# Reading a nanobody interface on a Sulfolobus DUF6293 protein

How can a binder cover a patch of aromatic rings without stranding the charges around it? That is the problem posed by this site on a DUF6293 domain-containing protein from Sulfolobus, where tryptophan and phenylalanine side chains lie among acidic and basic neighbours. All structures and binding outcomes here are computed, not measured.

Target sequence: MEKMLEDRYIKEDFWLSGAAKYLISLYRLGGESNARKLIDYMSEHYGTSHTSFYSLTPVLKEKGYIEVIEDGRKKIVKLTDKGKKIAEKLSQFADEL

Starting nanobody (VHH): QVQLVESGGRLVQTGGSLRLSCAASGDTDSIKLMGWFRQAPGKEREFVAAILWSSGSTYYADSVAGRFTISRDNAKNTVALQMNSLKPEDTAIYYCAATDKYNRGLNPNYWGQGTQVTVSS

Predicted structure:
Amino acid sequence: MEKMLEDRYIKEDFWLSGAAKYLISLYRLGGESNARKLIDYMSEHYGTSHTSFYSLTPVLKEKGYIEVIEDGRKKIVKLTDKGKKIAEKLSQFADEL
Amino acid sequence: QVQLVESGGRLVQTGGSLRLSCAASGDTDSIKLMGWFRQAPGKEREFVAAILWSSGSTYYADSVAGRFTISRDNAKNTVALQMNSLKPEDTAIYYCAATDKYNRGLNPNYWGQGTQVTVSS
Repeated sequence: MEKMLEDRYIKEDFWLSGAAKYLISLYRLGGESNARKLIDYMSEHYGTSHTSFYSLTPVLKEKGYIEVIEDGRKKIVKLTDKGKKIAEKLSQFADEL
Repeated sequence: QVQLVESGGRLVQTGGSLRLSCAASGDTDSIKLMGWFRQAPGKEREFVAAILWSSGSTYYADSVAGRFTISRDNAKNTVALQMNSLKPEDTAIYYCAATDKYNRGLNPNYWGQGTQVTVSS
């Protein structure tokens, strides 16, 4: 419990915010992804926790950067046009890191 | 190694402007990017702005875009943060940060001591 909180605390000093990592990841997956694939990508490339995905999704949806599309049994996350523009710029920044 | 020293933090009124400066010394030829983070009381430290040395490209947190401008000074080893249209929520300790070309992380590997910015209503 305390170690888990301490680990989250240690990882917060990044040039890229959690929201930026989310948008970049979705952009690099082609602008659309199921939730599982996006979570795995973010974890693998940025070390992002699974809880970060669930907390960021409603915020990014509210801000108009993503859409969440439920197609039967699958949940799909897709960049909006607004989201694509910012994700492209974020991706360019990340490539130079 | 690189040392970073911030200056310019002070008390300003809502709607006001303030310019922060960060001087880098030491192995400054190794700098890949420099920028600013801030930490408000009781909150996590958050990214504010960055400038990439090679391209001169600038990057901003959504909360400050359009209000803050990061730039390099004529000295080339100094960055500035011009902060306009300041709000009470901009109140924080502002830290200069840098990453050198030897580190391929998402984290800064050099930090300044911080400079306090307070925006009163």

Numbering is sequential along each chain, with no antibody scheme applied. Each mutant is built on, and compared with, the baseline: the best design so far.

## CDR3 beside the target's tryptophan

Does the L106T mutant retain less affinity for the target than the baseline?

Result: No, it is predicted to hold more. In CDR3, Leu106 makes a backbone-to-backbone hydrogen bond with target Trp15 and rests against target Tyr46 and Leu97. The smaller, polar threonine keeps only the hydrogen bond, so its contacts do not explain the gain. L106T joins the baseline.

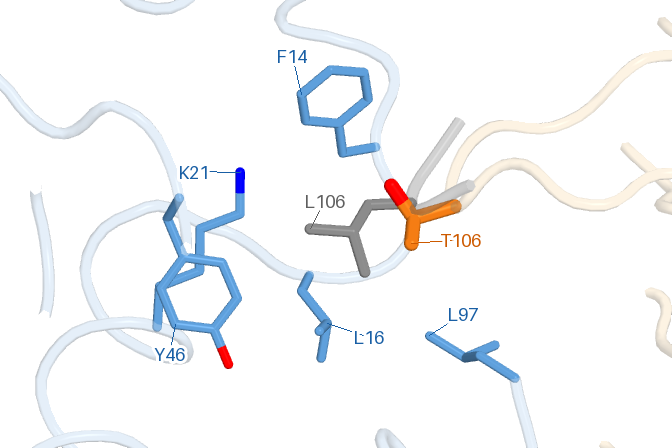
L106T near target Phe14, Tyr46 and Leu97, with the old side chain gray, the new one orange and target residues blue. Each close-up shows one of several predicted models, with close polar atoms joined by dashes; the text goes by what most predictions agree on, which may be fewer bonds.

How does T106M + P108M affect the binder?

Result: It probably underperforms the baseline by a wide margin. Both CDR3 positions engage target Trp15, Thr106 through its backbone and Pro108 through its ring, and the mutant cannot be placed reliably. Two long, flexible methionines may unsettle the loop, though neither swap can be blamed alone.

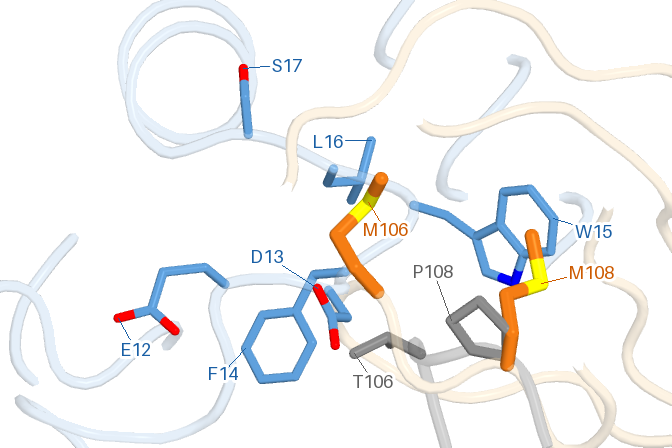
T106M + P108M overlaid on the baseline pose, near target Asp13, Phe14 and Trp15.

## CDR1, CDR2 and the aromatic patch

Suppose L33Y + S57N were present. Would the nanobody become a poorer binder?

Result: Yes, a much poorer one is predicted, with no dependable docked arrangement. CDR1's Leu33 nestles among target Trp15, Phe93 and Leu97, while CDR2's Ser57 only grazes target Glu96. Tyrosine could crowd that hydrophobic cluster, but this pair does not separate the two effects.

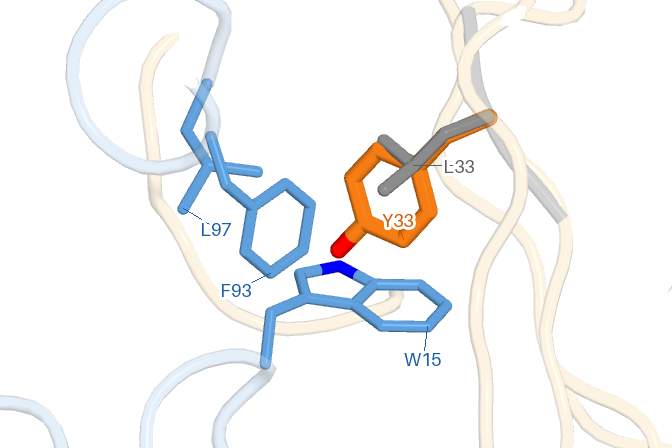
L33Y overlaid on the baseline pose, with target Trp15, Phe93 and Leu97.

Is L52R favourable or unfavourable for binding?

Result: Strongly unfavourable in the prediction. CDR2's Leu52 lies against target Phe93 and Glu96, and with arginine the model finds no convincing complex. Although a positive charge might seem to suit the glutamate, this spot apparently needs a compact, nonpolar side chain.

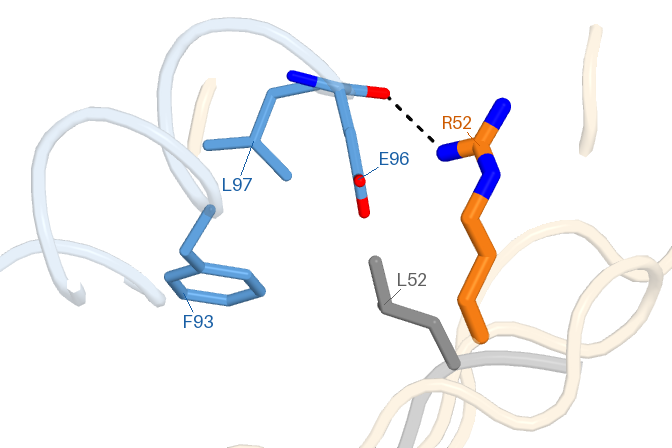
L52R beside target Phe93, Glu96 and Leu97.

Does G35P + Y59F leave the binder with less affinity?

Result: Yes, far less is expected, and its placement becomes uncertain. CDR1's Gly35 just brushes target Trp15. In the baseline, CDR2's Tyr59 leans on target Lys89 and Phe93 and hydrogen-bonds to Glu96 and the Phe93 backbone. Phenylalanine lacks the hydroxyl, and proline restricts the backbone; either could be responsible.

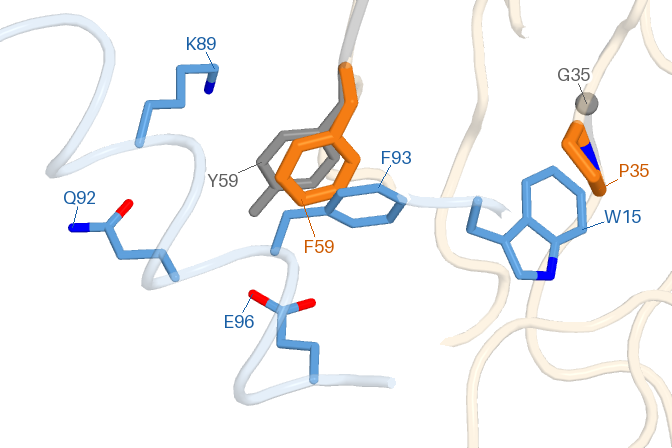
G35P + Y59F overlaid on the baseline pose, with target Trp15, Lys89, Phe93 and Glu96.

How does A50N + Y59R compare with the baseline?

Result: It probably falls far short, as no trustworthy pose emerges. CDR2's Ala50 fits against target Trp15 and Phe93, where asparagine would push a polar amide between greasy rings. Arginine removes the binder's Tyr59 ring and brings positive charge near target Lys89. Both are plausible costs.

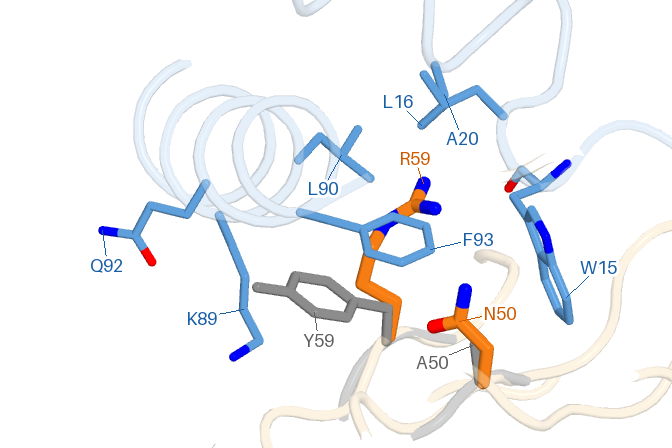
A50N + Y59R overlaid on the baseline pose, with target Trp15, Lys89 and Phe93.

With A50W + P108V, would the nanobody bind more poorly?

Result: Yes, much more poorly, by prediction. The binder's Ala50 and Pro108 both touch target Trp15, and the mutant has no well-defined position. Tryptophan may be too large for the alanine's space, while valine gives up proline's hold on CDR3's shape. Their separate effects are unknown.

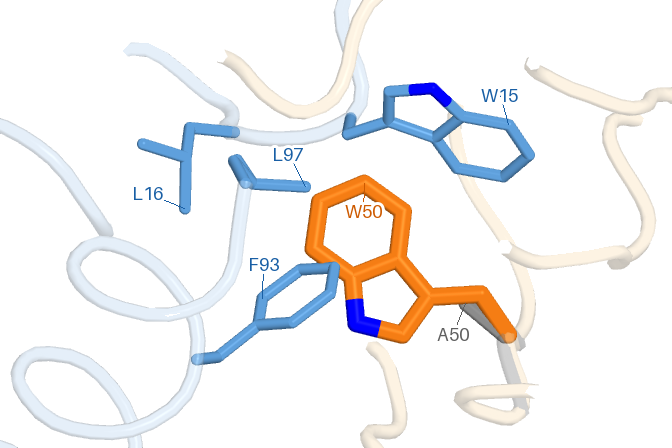
A50W overlaid on the baseline pose, with target Trp15, Phe93 and Leu97.

Is M34Y + L52Y favourable or unfavourable?

Result: It looks highly unfavourable, and the model cannot dock it with confidence. CDR1's Met34 scarcely meets target Trp15, so a tyrosine there might chiefly disturb the nanobody's own fold. Tyrosine may also be too bulky where the binder's Leu52 meets target Phe93 and Glu96.

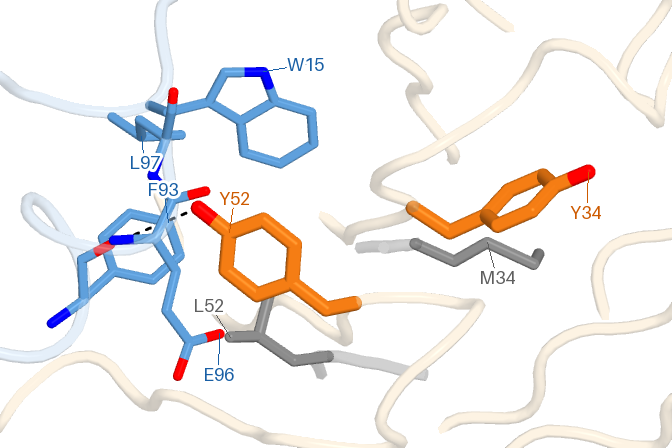
M34Y + L52Y near target Trp15, Phe93 and Glu96.

Does the Y59T mutant retain less affinity than the baseline?

Result: Yes, it is predicted to retain less. Threonine still touches target Phe93 but loses tyrosine's hydrogen bonds and its contact with target Lys89. The binder's Lys32 and Leu33 also lose contacts at target Leu97, although its Asp62 now meets target Lys63. Threonine seems too short to span this helix face.

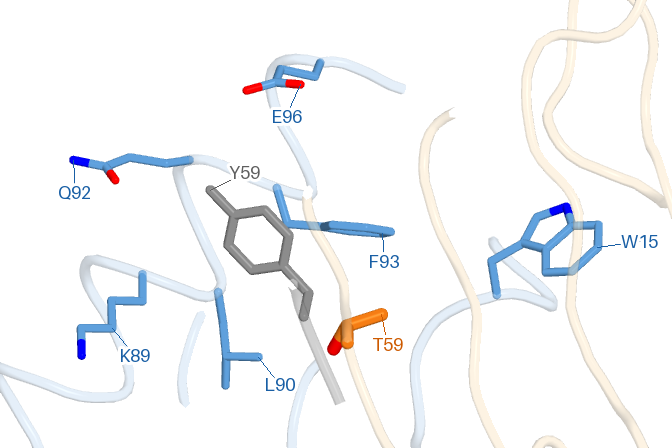
Y59T facing target Lys89, Phe93 and Glu96.

## Around the tryptophan and the helix face

How does S55V + A97P affect binding?

Result: It probably underperforms the baseline badly. In CDR2, valine gives up Ser55's faint contact with target Glu96; in CDR3, proline skims target Trp15 much as Ala97 does. Elsewhere, the binder's Lys32 and Leu33 lose contacts with target Leu97, and its Leu52 leaves target Phe93. This suggests a shifted fit, traceable to neither swap alone.

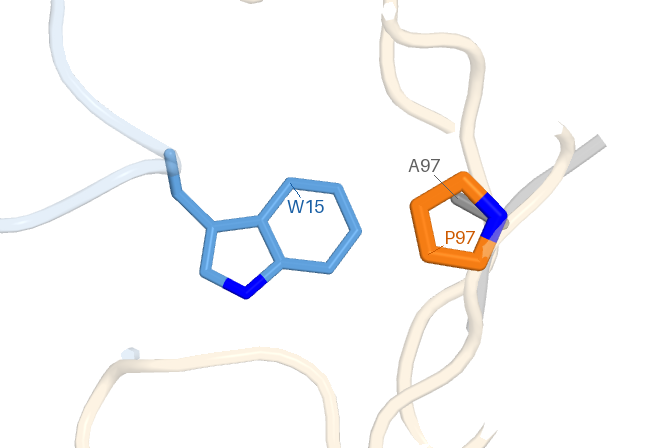
A97P next to target Trp15.

Suppose the binder carried L33F + Y59I. Would it be poorer?

Result: Yes, the model expects a far poorer binder and gives no reliable pose. Phenylalanine enlarges the binder's Leu33 amid target Trp15, Phe93 and Leu97, while isoleucine cannot reproduce Tyr59's hydrogen bonds. Whichever matters more, hydrophobicity alone appears insufficient.

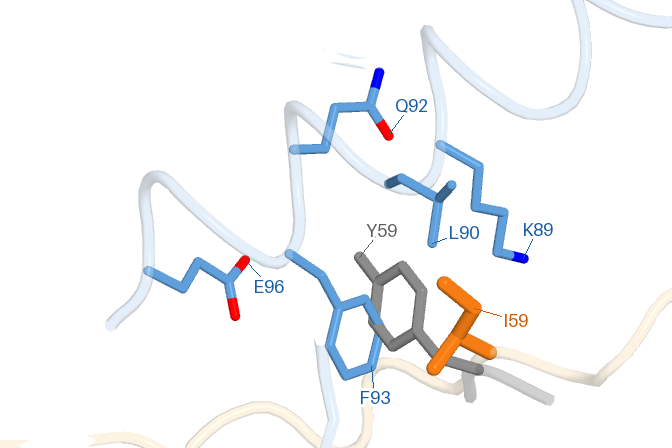
Y59I facing target Lys89, Phe93 and Glu96.

Is A97K favourable or unfavourable?

Result: It is computed to be very unfavourable, leaving the binding arrangement unresolved. The binder's Ala97, at the base of CDR3, makes only glancing contact with target Trp15. A long, charged lysine probably cannot be accommodated there, so a light contact need not mean spare room.

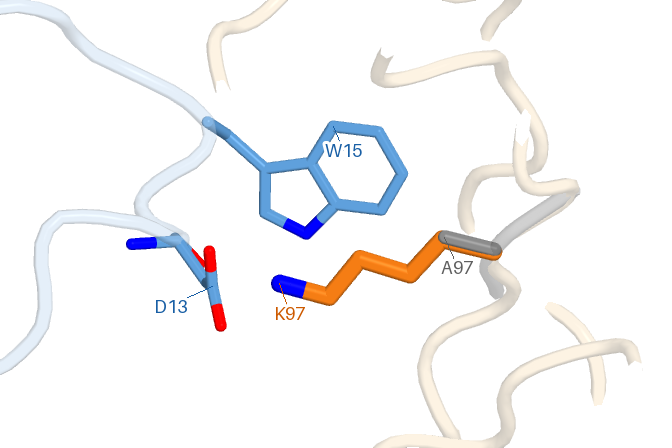
A97K overlaid on the baseline pose, with target Asp13 and Trp15.

## CDR3 and the acidic loop

Does K101G + N107R leave the binder with less affinity?

Result: No, it is predicted to hold more. CDR3 position 101 has no stable target contact before or after. Arg107 keeps Asn107's contact with target Phe14 and reaches target Glu12, forming a salt bridge. Elsewhere, the binder's Phe47 meets target Phe93, and its Ser57 and Tyr59 gain contacts with target Glu96. The charge pairing is a plausible cause, but glycine may contribute. Both swaps enter the baseline.

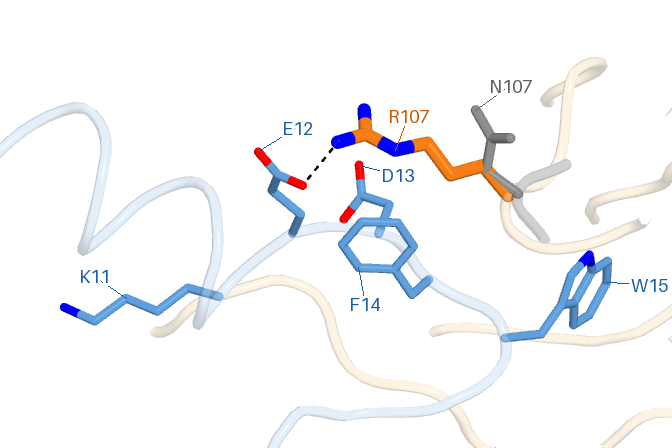
N107R alongside target Glu12, Asp13 and Phe14.

How does R107Y compare with the baseline?

Result: It probably underperforms it. Tyrosine still lies against target Phe14 but loses the salt bridge to target Glu12, and the new Ser57 and Tyr59 contacts with target Glu96 also go. Since the binder's Gly101 is unchanged, this supports a role for the arginine itself.

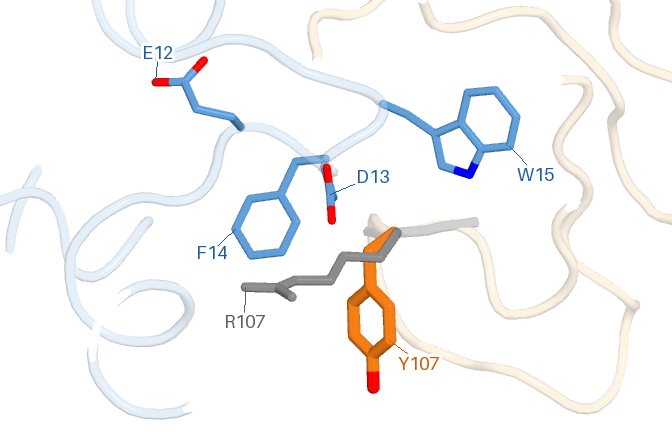
R107Y alongside target Glu12 and Phe14.

## CDR1 and CDR2 at the end of the helix

With D29S + L33A, would the nanobody be a poorer binder?

Result: Yes, a much poorer one in the model. CDR1 position 29 makes no lasting target contact either way. Alanine cannot match Leu33's packing on target Trp15 and Phe93, and the binder's Lys32 lets go of target Leu97. An underfilled cluster is the likelier explanation, though D29S is not tested separately.

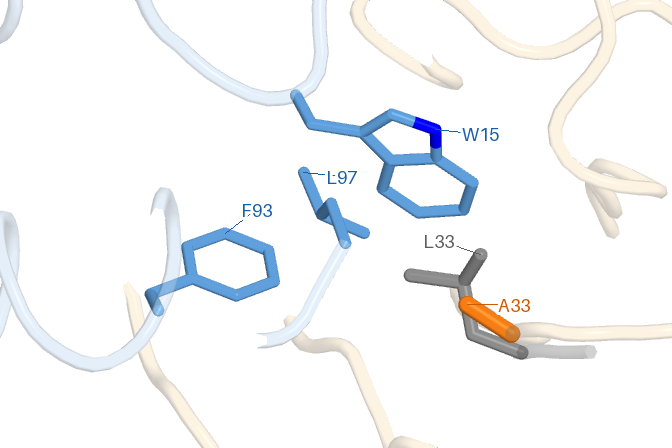
L33A near target Trp15, Phe93 and Leu97.

Is S57N favourable or unfavourable?

Result: Neither; it looks neutral in the prediction. Serine and asparagine both hydrogen-bond from CDR2 to target Glu96, so one donor seems to replace another. The binder's framework Glu44 also shifts from target Lys11 toward the like-charged Glu12. The baseline keeps serine.

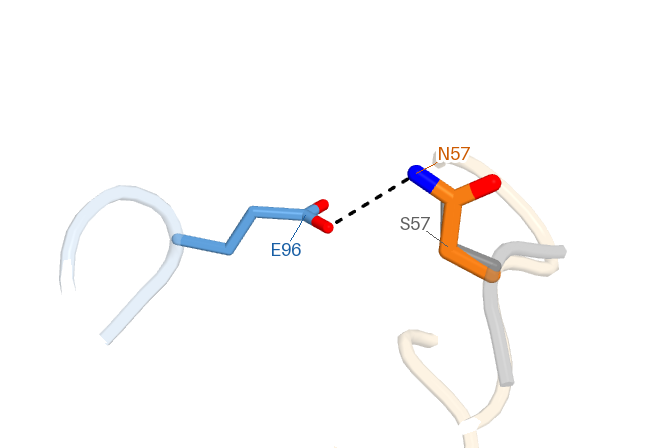
S57N beside target Glu96.

Does the L52I + S57N mutant retain less affinity than the baseline?

Result: No, it is predicted to hold more. Isoleucine keeps Leu52's contacts with target Phe93 and Glu96, while Asn57 now packs against that glutamate as well as hydrogen-bonding to it. Because S57N alone looks neutral, the gain appears to need isoleucine, by itself or together with asparagine. Its different branching may improve the fit. Both swaps are kept.

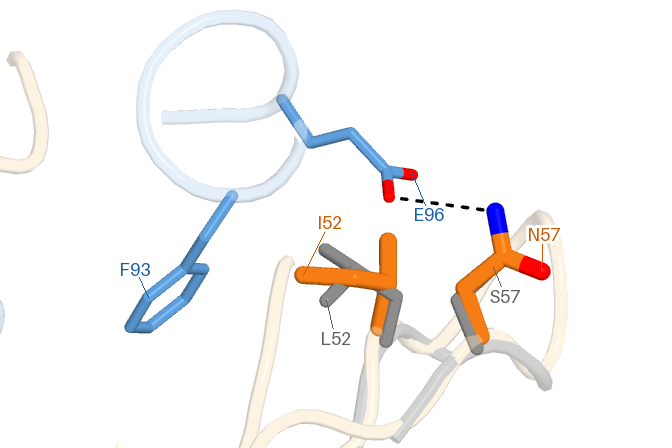
L52I + S57N against target Phe93 and Glu96.

## What this target wants

The best design carries L52I + S57N + K101G + L106T + N107R. It has a confidently modelled interface and is predicted to bind far better than the start.

Final sequence: QVQLVESGGRLVQTGGSLRLSCAASGDTDSIKLMGWFRQAPGKEREFVAAIIWSSGNTYYADSVAGRFTISRDNAKNTVALQMNSLKPEDTAIYYCAATDGYNRGTRPNYWGQGTQVTVSS

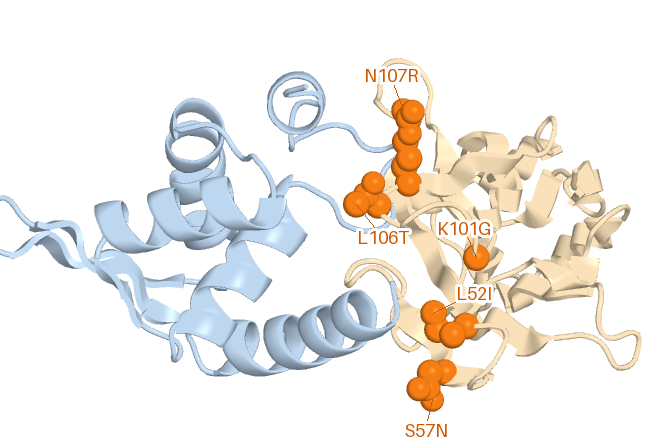
The whole final complex, with the target pale blue, the binder pale orange and side chains that differ from the start as orange spheres.

The predictions favour a close, largely nonpolar fit around target Trp15 and Phe93. The binder supplies it with Leu33, framework Phe37 and Phe47, small Ala50 and Ala97, compact Ile52, and Pro108. Its Thr99 and the backbone of Thr106 add hydrogen bonds to Trp15.

At the rim, they favour polar partners. The binder's Tyr59 spans the helix face and joins Ser55 and Asn57 in hydrogen-bonding to target Glu96, while Lys32 holds the backbone of target Leu97. Framework Arg45 pairs with target Asp13. Arginine is preferred to tyrosine at binder position 107, although the final model shows it packing on target Phe14 without the Glu12 salt bridge.

The predictions argue most directly against long, positively charged side chains at binder positions 52 and 97, and against shortening Tyr59 to threonine. With less certainty, because those swaps come in pairs, they also discourage resizing Leu33, enlarging Ala50, replacing Pro108, or introducing proline beside target Trp15.